The target is a STAS-like domain-containing protein from Limosilactobacillus, and the sequence used here may be just one domain of it. The binder is a 114-residue nanobody.

Target: MKKIIVKDLIKSDSATSPEKAEPLYNALVESVNNEEKVSVDFSNLVTITTAFFNSSIGKLYSTYSADTLNKFIKLDGKTLTTLQFDKLKLVMQNAKSKLSENDIQEEID

Starting nanobody: QVQLVESGGGLVQAGGSLRLSCAASGSGGMIIYRGWYRQAPGKQRELVAAILLLGSIFYADSVKGRFTLSRDNAKNTVYLQMNSLKPEDTAVYYCNVNGKKDYWGQGTQVTVSS

Predicted structure:
Amino acid sequence: MKKIIVKDLIKSDSATSPEKAEPLYNALVESVNNEEKVSVDFSNLVTITTAFFNSSIGKLYSTYSADTLNKFIKLDGKTLTTLQFDKLKLVMQNAKSKLSENDIQEEID
Amino acid sequence: QVQLVESGGGLVQAGGSLRLSCAASGSGGMIIYRGWYRQAPGKQRELVAAILLLGSIFYADSVKGRFTLSRDNAKNTVYLQMNSLKPEDTAVYYCNVNGKKDYWGQGTQVTVSS
């Protein structure tokens, strides 16, 4: 299984912006399109923001089904702190419901 | 609406093992995460272990290497295997499932005697 070390990929210990998330997003899209399994390692990041998670991980749900993503992408949760895991959880909740704050009022139950 | 049925708690000596089960039924939308929290007397409820989408499994530092979270999708059941139990693991353990909203079990008591 291929392994992506986020700190190495973004060349920073601060995973803070959509622009920094782009290399991770593109690598995951490539892996899914090539039907290659990949594991994501979040070790040694000082900061990870919800913007980073949303633009790298959450964004995938706009293009791919949850079943497809579950087949090829594994997030290594043991490399996250509790705070970072909580941020990822919030992003996943929003992404699966296809919600942003702007879209909540338009969501059909 | 999701109904959660917890089982597997009990009394065990230090060093022993228990396996908790949480069977889910009903309709709660797509499940975001499933896991276990615990609450000891006089303390706040704390996350013990959870599985999130994309295979992301989290363990609290205090249980890493001793507890294993697993699931059986065919049975809609999550298991917490608790090995090398210590008196400080004594707590009420709550199953937690998040779908459209947070769902909680009634809790199962785990007591570890020294």

The site spans target helices carrying Y61, N70, F85, M92 and K96, a strand at I73 to L75, and a loop at L80 and T81. Both chains are numbered sequentially, without antibody-specific numbering.

Nothing here is measured: structures and binding effects are computed predictions. Each candidate changes nanobody residues in the current lead, initially the starting design, and is compared with that lead.

## Candidate 1: G55D and I57L

Problem: In CDR2, G55 grazes target K74 and L75, and I57 grazes target G77 and K78. What do G55D and I57L do?

Solution: The pair scores far above the start and becomes the current lead. D55 forms a salt bridge with target K74, and L57 makes a backbone hydrogen bond with K78. Either could help anchor the loop.

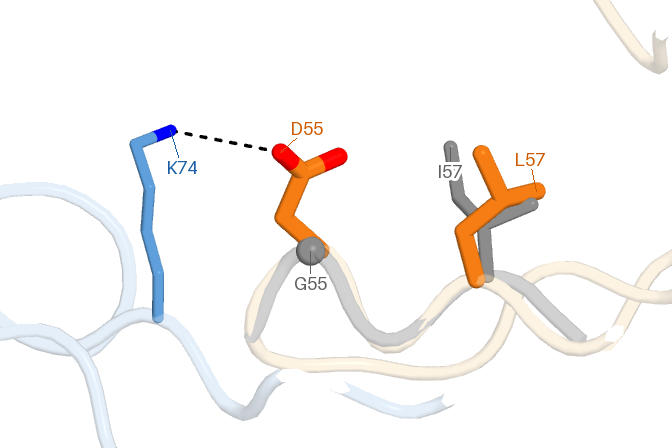
G55D and I57L near target K74, with old side chains gray, new ones orange and target residues blue. Only one of the repeated predictions is pictured each time, with dashes for its possible hydrogen bonds; the description keeps to bonds found in a majority of the models.

## Candidate 2: L53F and D55N

Problem: CDR2's L53 touches target Y61 and M92, while D55 pairs with K74. How do L53F and D55N fare?

Solution: They are expected to reduce affinity sharply. F53 loses Y61, and neutral N55 touches K74 without a salt bridge. Either loss may be responsible.

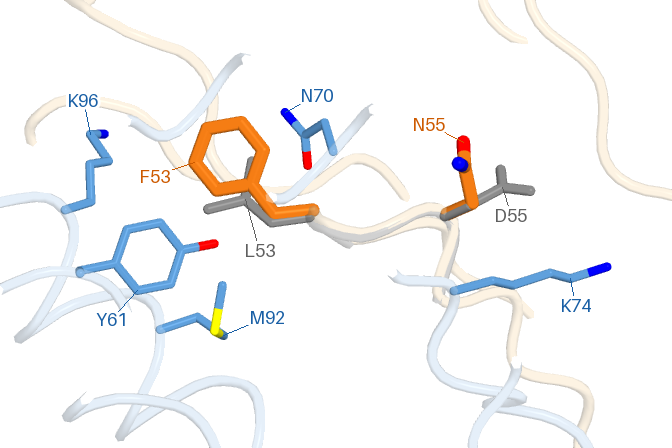
L53F and D55N with target Y61, N70, K74, M92 and K96.

## Candidate 3: N98D

Problem: N98 in CDR3 only brushes target Q93. What happens with N98D?

Solution: This change is expected to enhance affinity and joins the current lead. D98 hydrogen-bonds to target Q93 and forms a salt bridge with K96, so the added negative charge probably suits this spot.

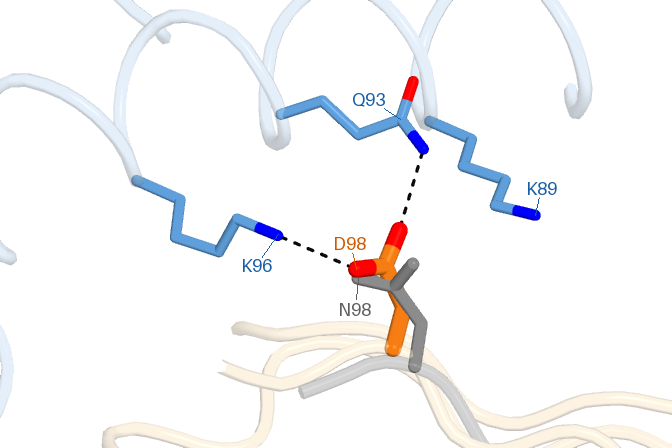
N98D with target K89, Q93 and K96.

## Candidate 4: K100D

Problem: CDR3's K100 has marginal contact with target K96. Does the charge reversal K100D matter?

Solution: It is predicted to be tolerated, without gain, so the current lead stays. D100 remains just as peripheral, apparently too loosely engaged to benefit from the lysine.

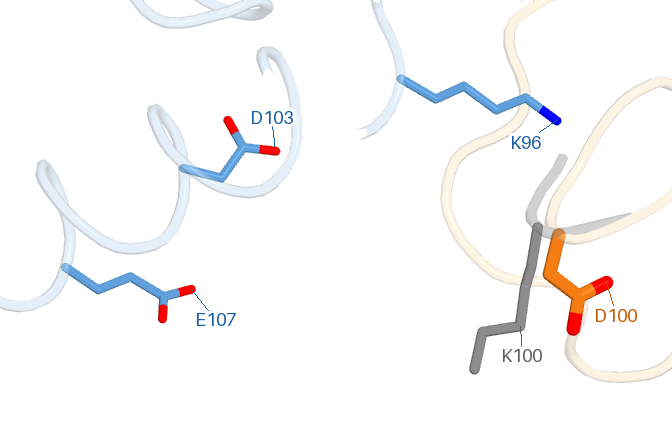
K100D with target K96, D103 and E107.

## Candidate 5: G99P

Problem: The backbone of G99 in CDR3 hydrogen-bonds to target K96. What does G99P do?

Solution: The candidate scores far below the current lead. P99 loses that bond and merely skims target K89, and contacts shift elsewhere too. Proline's rigid ring may prevent the backbone shape that glycine allows.

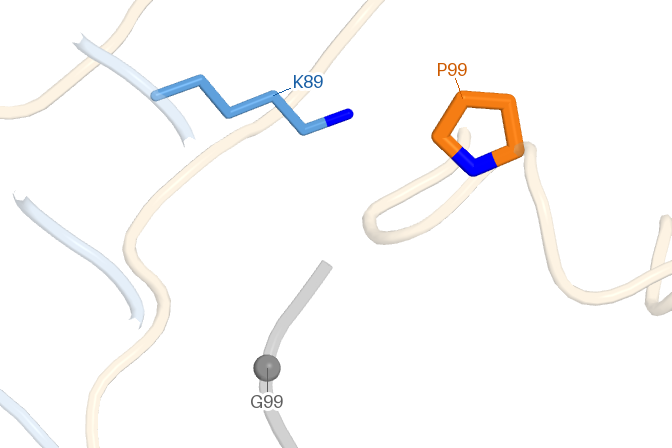
G99P near target K89, with the old binder laid onto the new pose.

## Candidate 6: Y33Q and G99P

Problem: CDR1's Y33 rests against target F85 and K89, and G99 bonds to K96. What if Y33Q accompanies G99P?

Solution: The combination is predicted to be severely damaging. The model finds no reliable binding arrangement, and since G99P alone is already costly, the role of Y33Q is unclear.

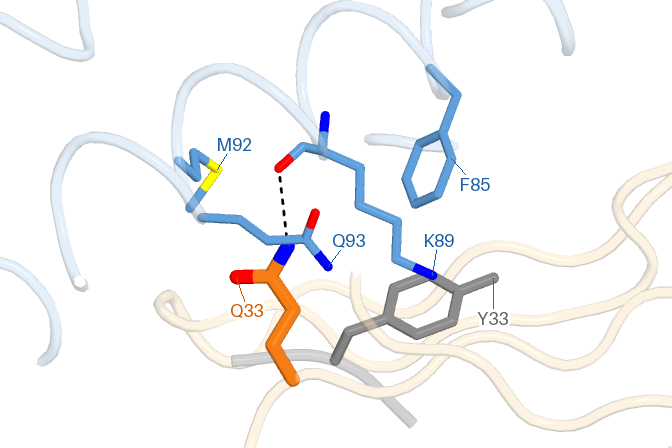
Y33Q with target F85, K89, M92 and Q93.

## Candidate 7: I32S

Problem: I32 in CDR1 lies against target M92, Q93 and K96. How does I32S compare?

Solution: It scores below the current lead. S32 keeps M92 and K96 but loses Q93, suggesting that a small polar side chain covers this helix less well.

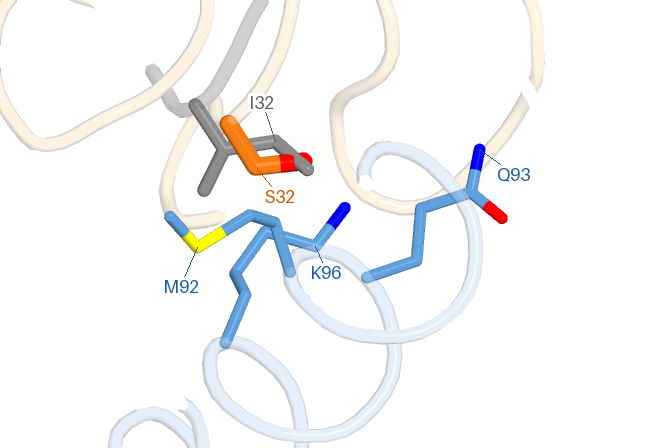
I32S with target M92, Q93 and K96.

## Candidate 8: F58H and Y59D

Problem: F58 in CDR2 touches target T81, T82 and F85, and Y59 touches K78. What comes of F58H with Y59D?

Solution: The pair is predicted to be advantageous and is carried forward. H58 keeps the ring's contacts and adds hydrogen bonds to target T82 and the G77 and L80 backbone. D59 hardly reaches K78, while nanobody S56 gains a hydrogen bond to the target's L75 backbone. Histidine's polar ring is a plausible cause, though neither change is tested alone.

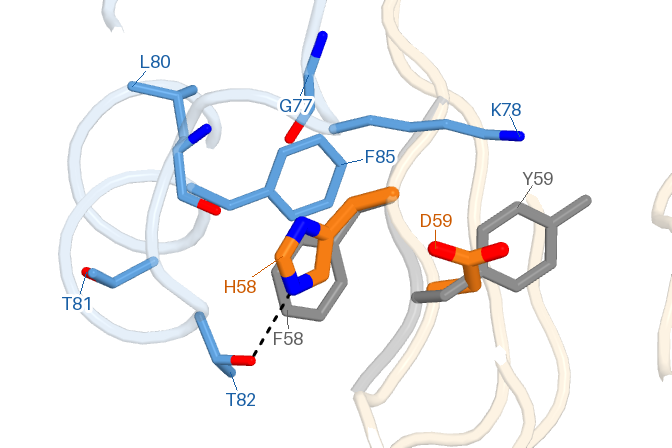
F58H and Y59D with target G77, K78, L80, T81, T82 and F85.

## Candidate 9: I32T and L53K

Problem: I32 contacts target M92, Q93 and K96, and L53 contacts Y61 and M92. What follows from I32T and L53K?

Solution: Together they are expected to reduce affinity. T32 retains only K96, K53 makes just glancing contacts, and nanobody L52 loses target M92. Stripping hydrophobic cover from that methionine is the likely cost.

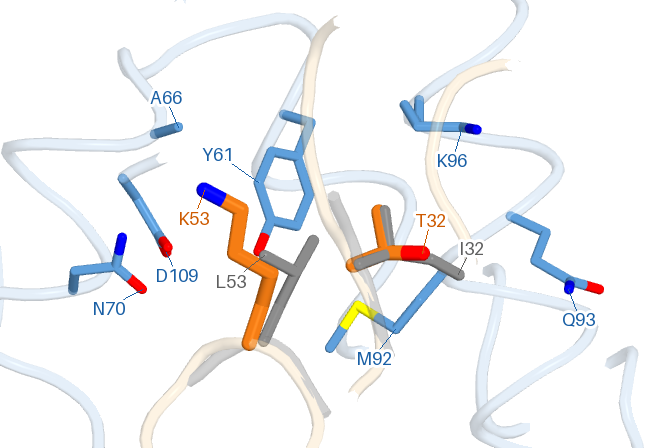
I32T and L53K with target Y61, A66, N70, M92, Q93, K96 and D109.

## Candidate 10: L54V and H58F

Problem: CDR2's L54 nestles among target L69, N70, I73, L75 and M92, with backbone hydrogen bonds to N70 and L75. H58 bonds to G77, L80 and T82. How do L54V and H58F fare?

Solution: This candidate scores far below the current lead. V54 touches only N70, F58 keeps its packing, and both positions lose their hydrogen bonds. Both losses may contribute.

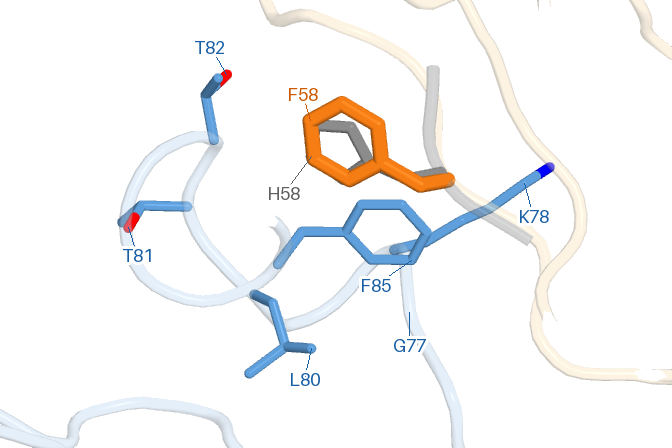
H58F with target G77, K78, L80, T81, T82 and F85.

## Candidate 11: S56M

Problem: S56 in CDR2 touches target L75 and hydrogen-bonds to its backbone. What is the effect of S56M?

Solution: A large drop in affinity is expected. M56 reaches target L75, G77, L80, F85 and L88, but the hydrogen bond disappears and nanobody L57 loses its packing against K78. The added contact apparently cannot make up for a lost bond and a disturbed loop.

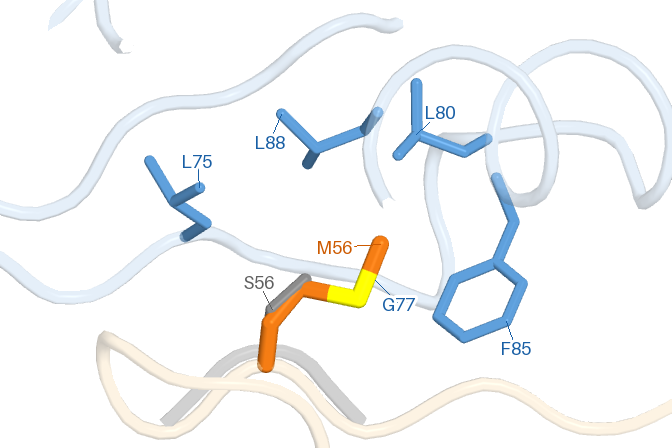
S56M with target L75, G77, L80, F85 and L88.

## Candidate 12: L52I and S56V

Problem: CDR2's L52 meets target F85, L88, K89 and M92, and S56 bonds to L75. What about L52I with S56V?

Solution: These changes are predicted to be strongly damaging. I52 loses K89 and M92, while V56 gains hydrophobic contacts but has no hydroxyl to bond with L75. Branching near the backbone may also fit poorly here.

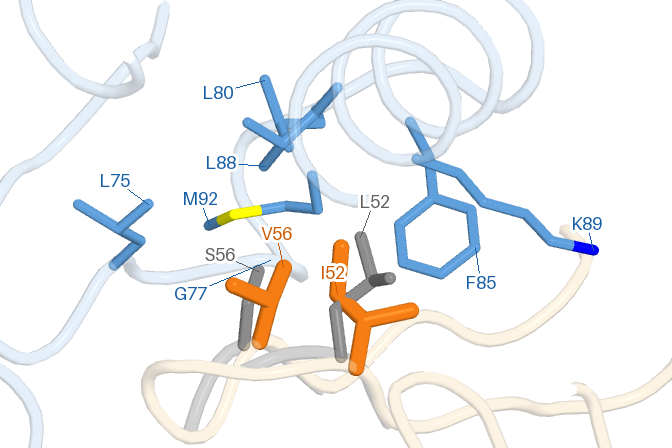
L52I and S56V with target L75, G77, L80, F85, L88, K89 and M92.

## Candidate 13: Y33N and S56F

Problem: Y33 touches target F85 and K89, and S56 bonds to L75. Where do Y33N and S56F lead?

Solution: The result scores far below the current lead. N33 loses F85. F56 spreads across the same target residues as methionine did, without serine's bond, and nanobody L57 loses its backbone bond to K78. Bulk at position 56 may be displacing the loop.

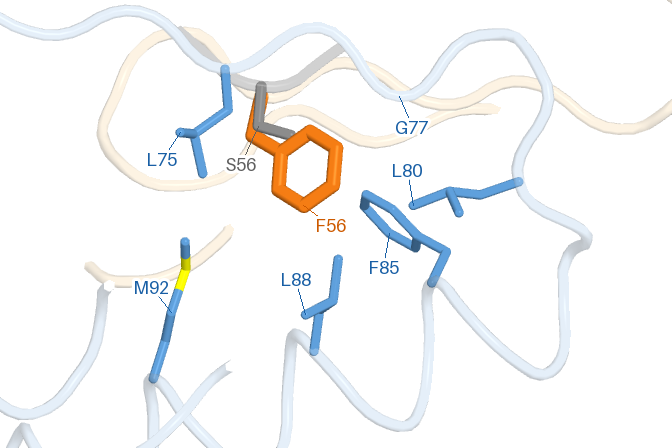
S56F with target L75, G77, L80, F85, L88 and M92.

## Candidate 14: L54T and D59R

Problem: L54 occupies the target pocket around L69, I73 and L75, while D59 skims K78. What do L54T and D59R do?

Solution: The prediction is that they are highly damaging. No dependable pose emerges, so contacts cannot explain why. Threonine may underfill the pocket, or arginine may repel K78.

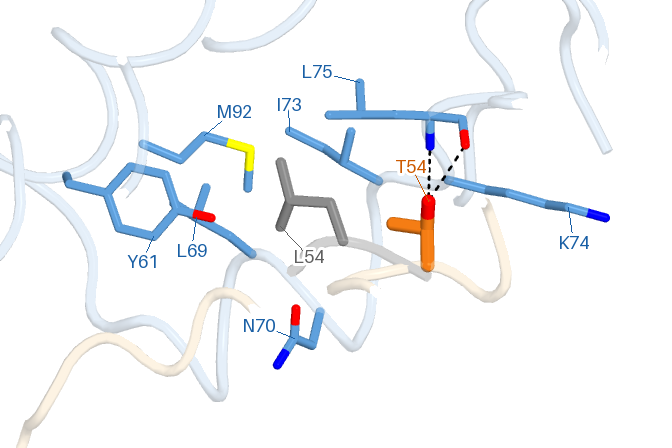
L54T with target Y61, L69, N70, I73, K74, L75 and M92.

## Candidate 15: Y33L and D98S

Problem: Y33 contacts target F85 and K89, and D98 bonds to Q93 and K96. How do Y33L and D98S compare?

Solution: The candidate scores about level with the current lead, which stays. L33 preserves tyrosine's contacts. S98 gives up the salt bridge but hydrogen-bonds to target K89, and nanobody G99 switches its backbone bond from K96 to Q93. The new bonds may compensate for the old.

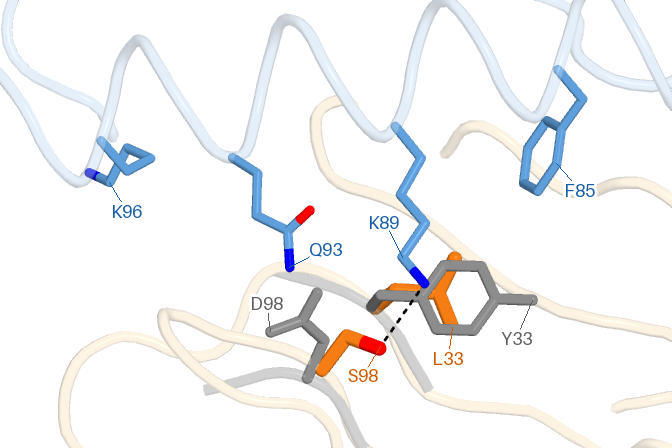
Y33L and D98S with target F85, K89, Q93 and K96.

## Candidate 16: I32M and L54P

Problem: I32 touches target M92, Q93 and K96, and L54 fills its pocket while bonding to N70 and L75. What happens with I32M and L54P?

Solution: Affinity is expected to fall steeply. M32 trades Q93 for Y61, while P54 loses L69, M92 and the backbone bonds. Proline, which lacks a backbone NH, is the likelier culprit, though it is not tested alone.

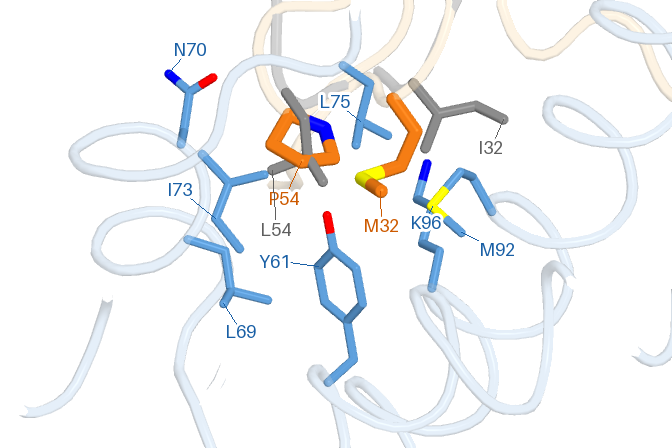
I32M and L54P with target Y61, L69, N70, I73, L75, M92 and K96.

## Candidate 17: L54E and H58L

Problem: L54 sits among target L69, I73, L75 and M92, and H58 bonds to G77, L80 and T82. What is the effect of L54E with H58L?

Solution: The pair scores far below the current lead, and the model cannot place it with confidence. Glutamate would put a charge in a hydrophobic pocket and leucine cannot make histidine's bonds, so either could be responsible.

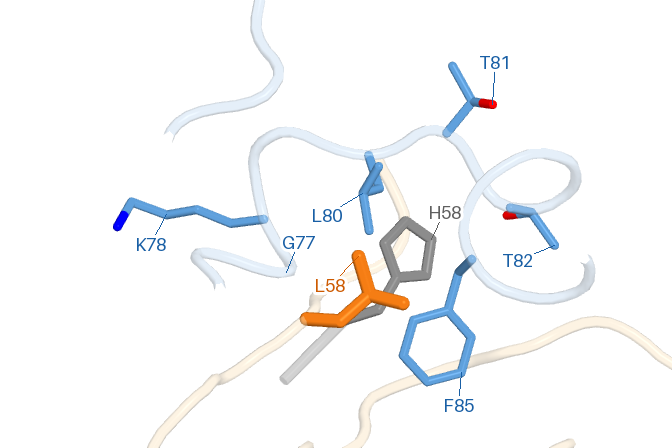
H58L with target G77, K78, L80, T81, T82 and F85.

## What the target wants

The best design is candidate 8, carrying G55D, I57L, F58H, Y59D and N98D. It scores far above the start, with a confidently predicted interface.

Final nanobody: QVQLVESGGGLVQAGGSLRLSCAASGSGGMIIYRGWYRQAPGKQRELVAAILLLDSLHDADSVKGRFTLSRDNAKNTVYLQMNSLKPEDTAVYYCNVDGKKDYWGQGTQVTVSS

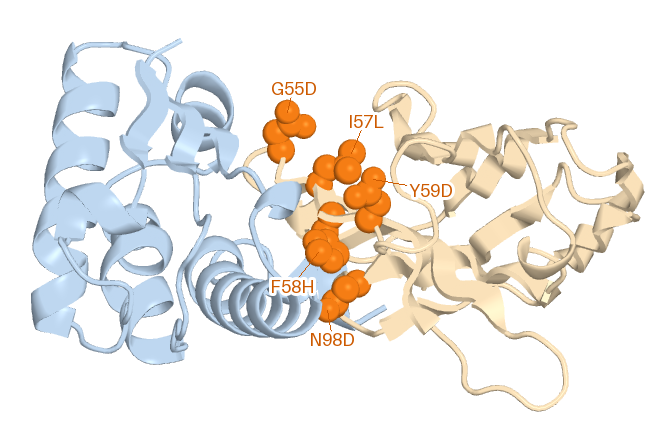
The final complex, with the target pale blue, the binder pale orange and side chains that differ from the start as orange spheres.

The predictions favor a CDR2 that combines hydrophobic packing with well-placed polar groups. Nanobody L52, L53 and L54 cover the surface around target M92, with L54 reaching L69, I73 and L75. D55 pairs with target K74, the small S56 bonds to the L75 backbone, L57 makes a backbone bond with K78, and H58 bonds to G77, L80 and T82. Much of this evidence comes from paired changes, so individual contributions remain uncertain.

Outside CDR2, the predictions favor hydrophobic I32 against target M92 and a flexible G99. Aspartate beats asparagine at nanobody position 98, near target K96, although serine there is tolerated together with leucine at 33. Position 100 accepts either lysine or aspartate.

They disfavor proline at nanobody position 99, small polar residues at 32 and larger hydrophobic ones at 56, even when these add contact. Replacing L54 also looks risky, since every candidate that does so scores far lower, though always alongside another change.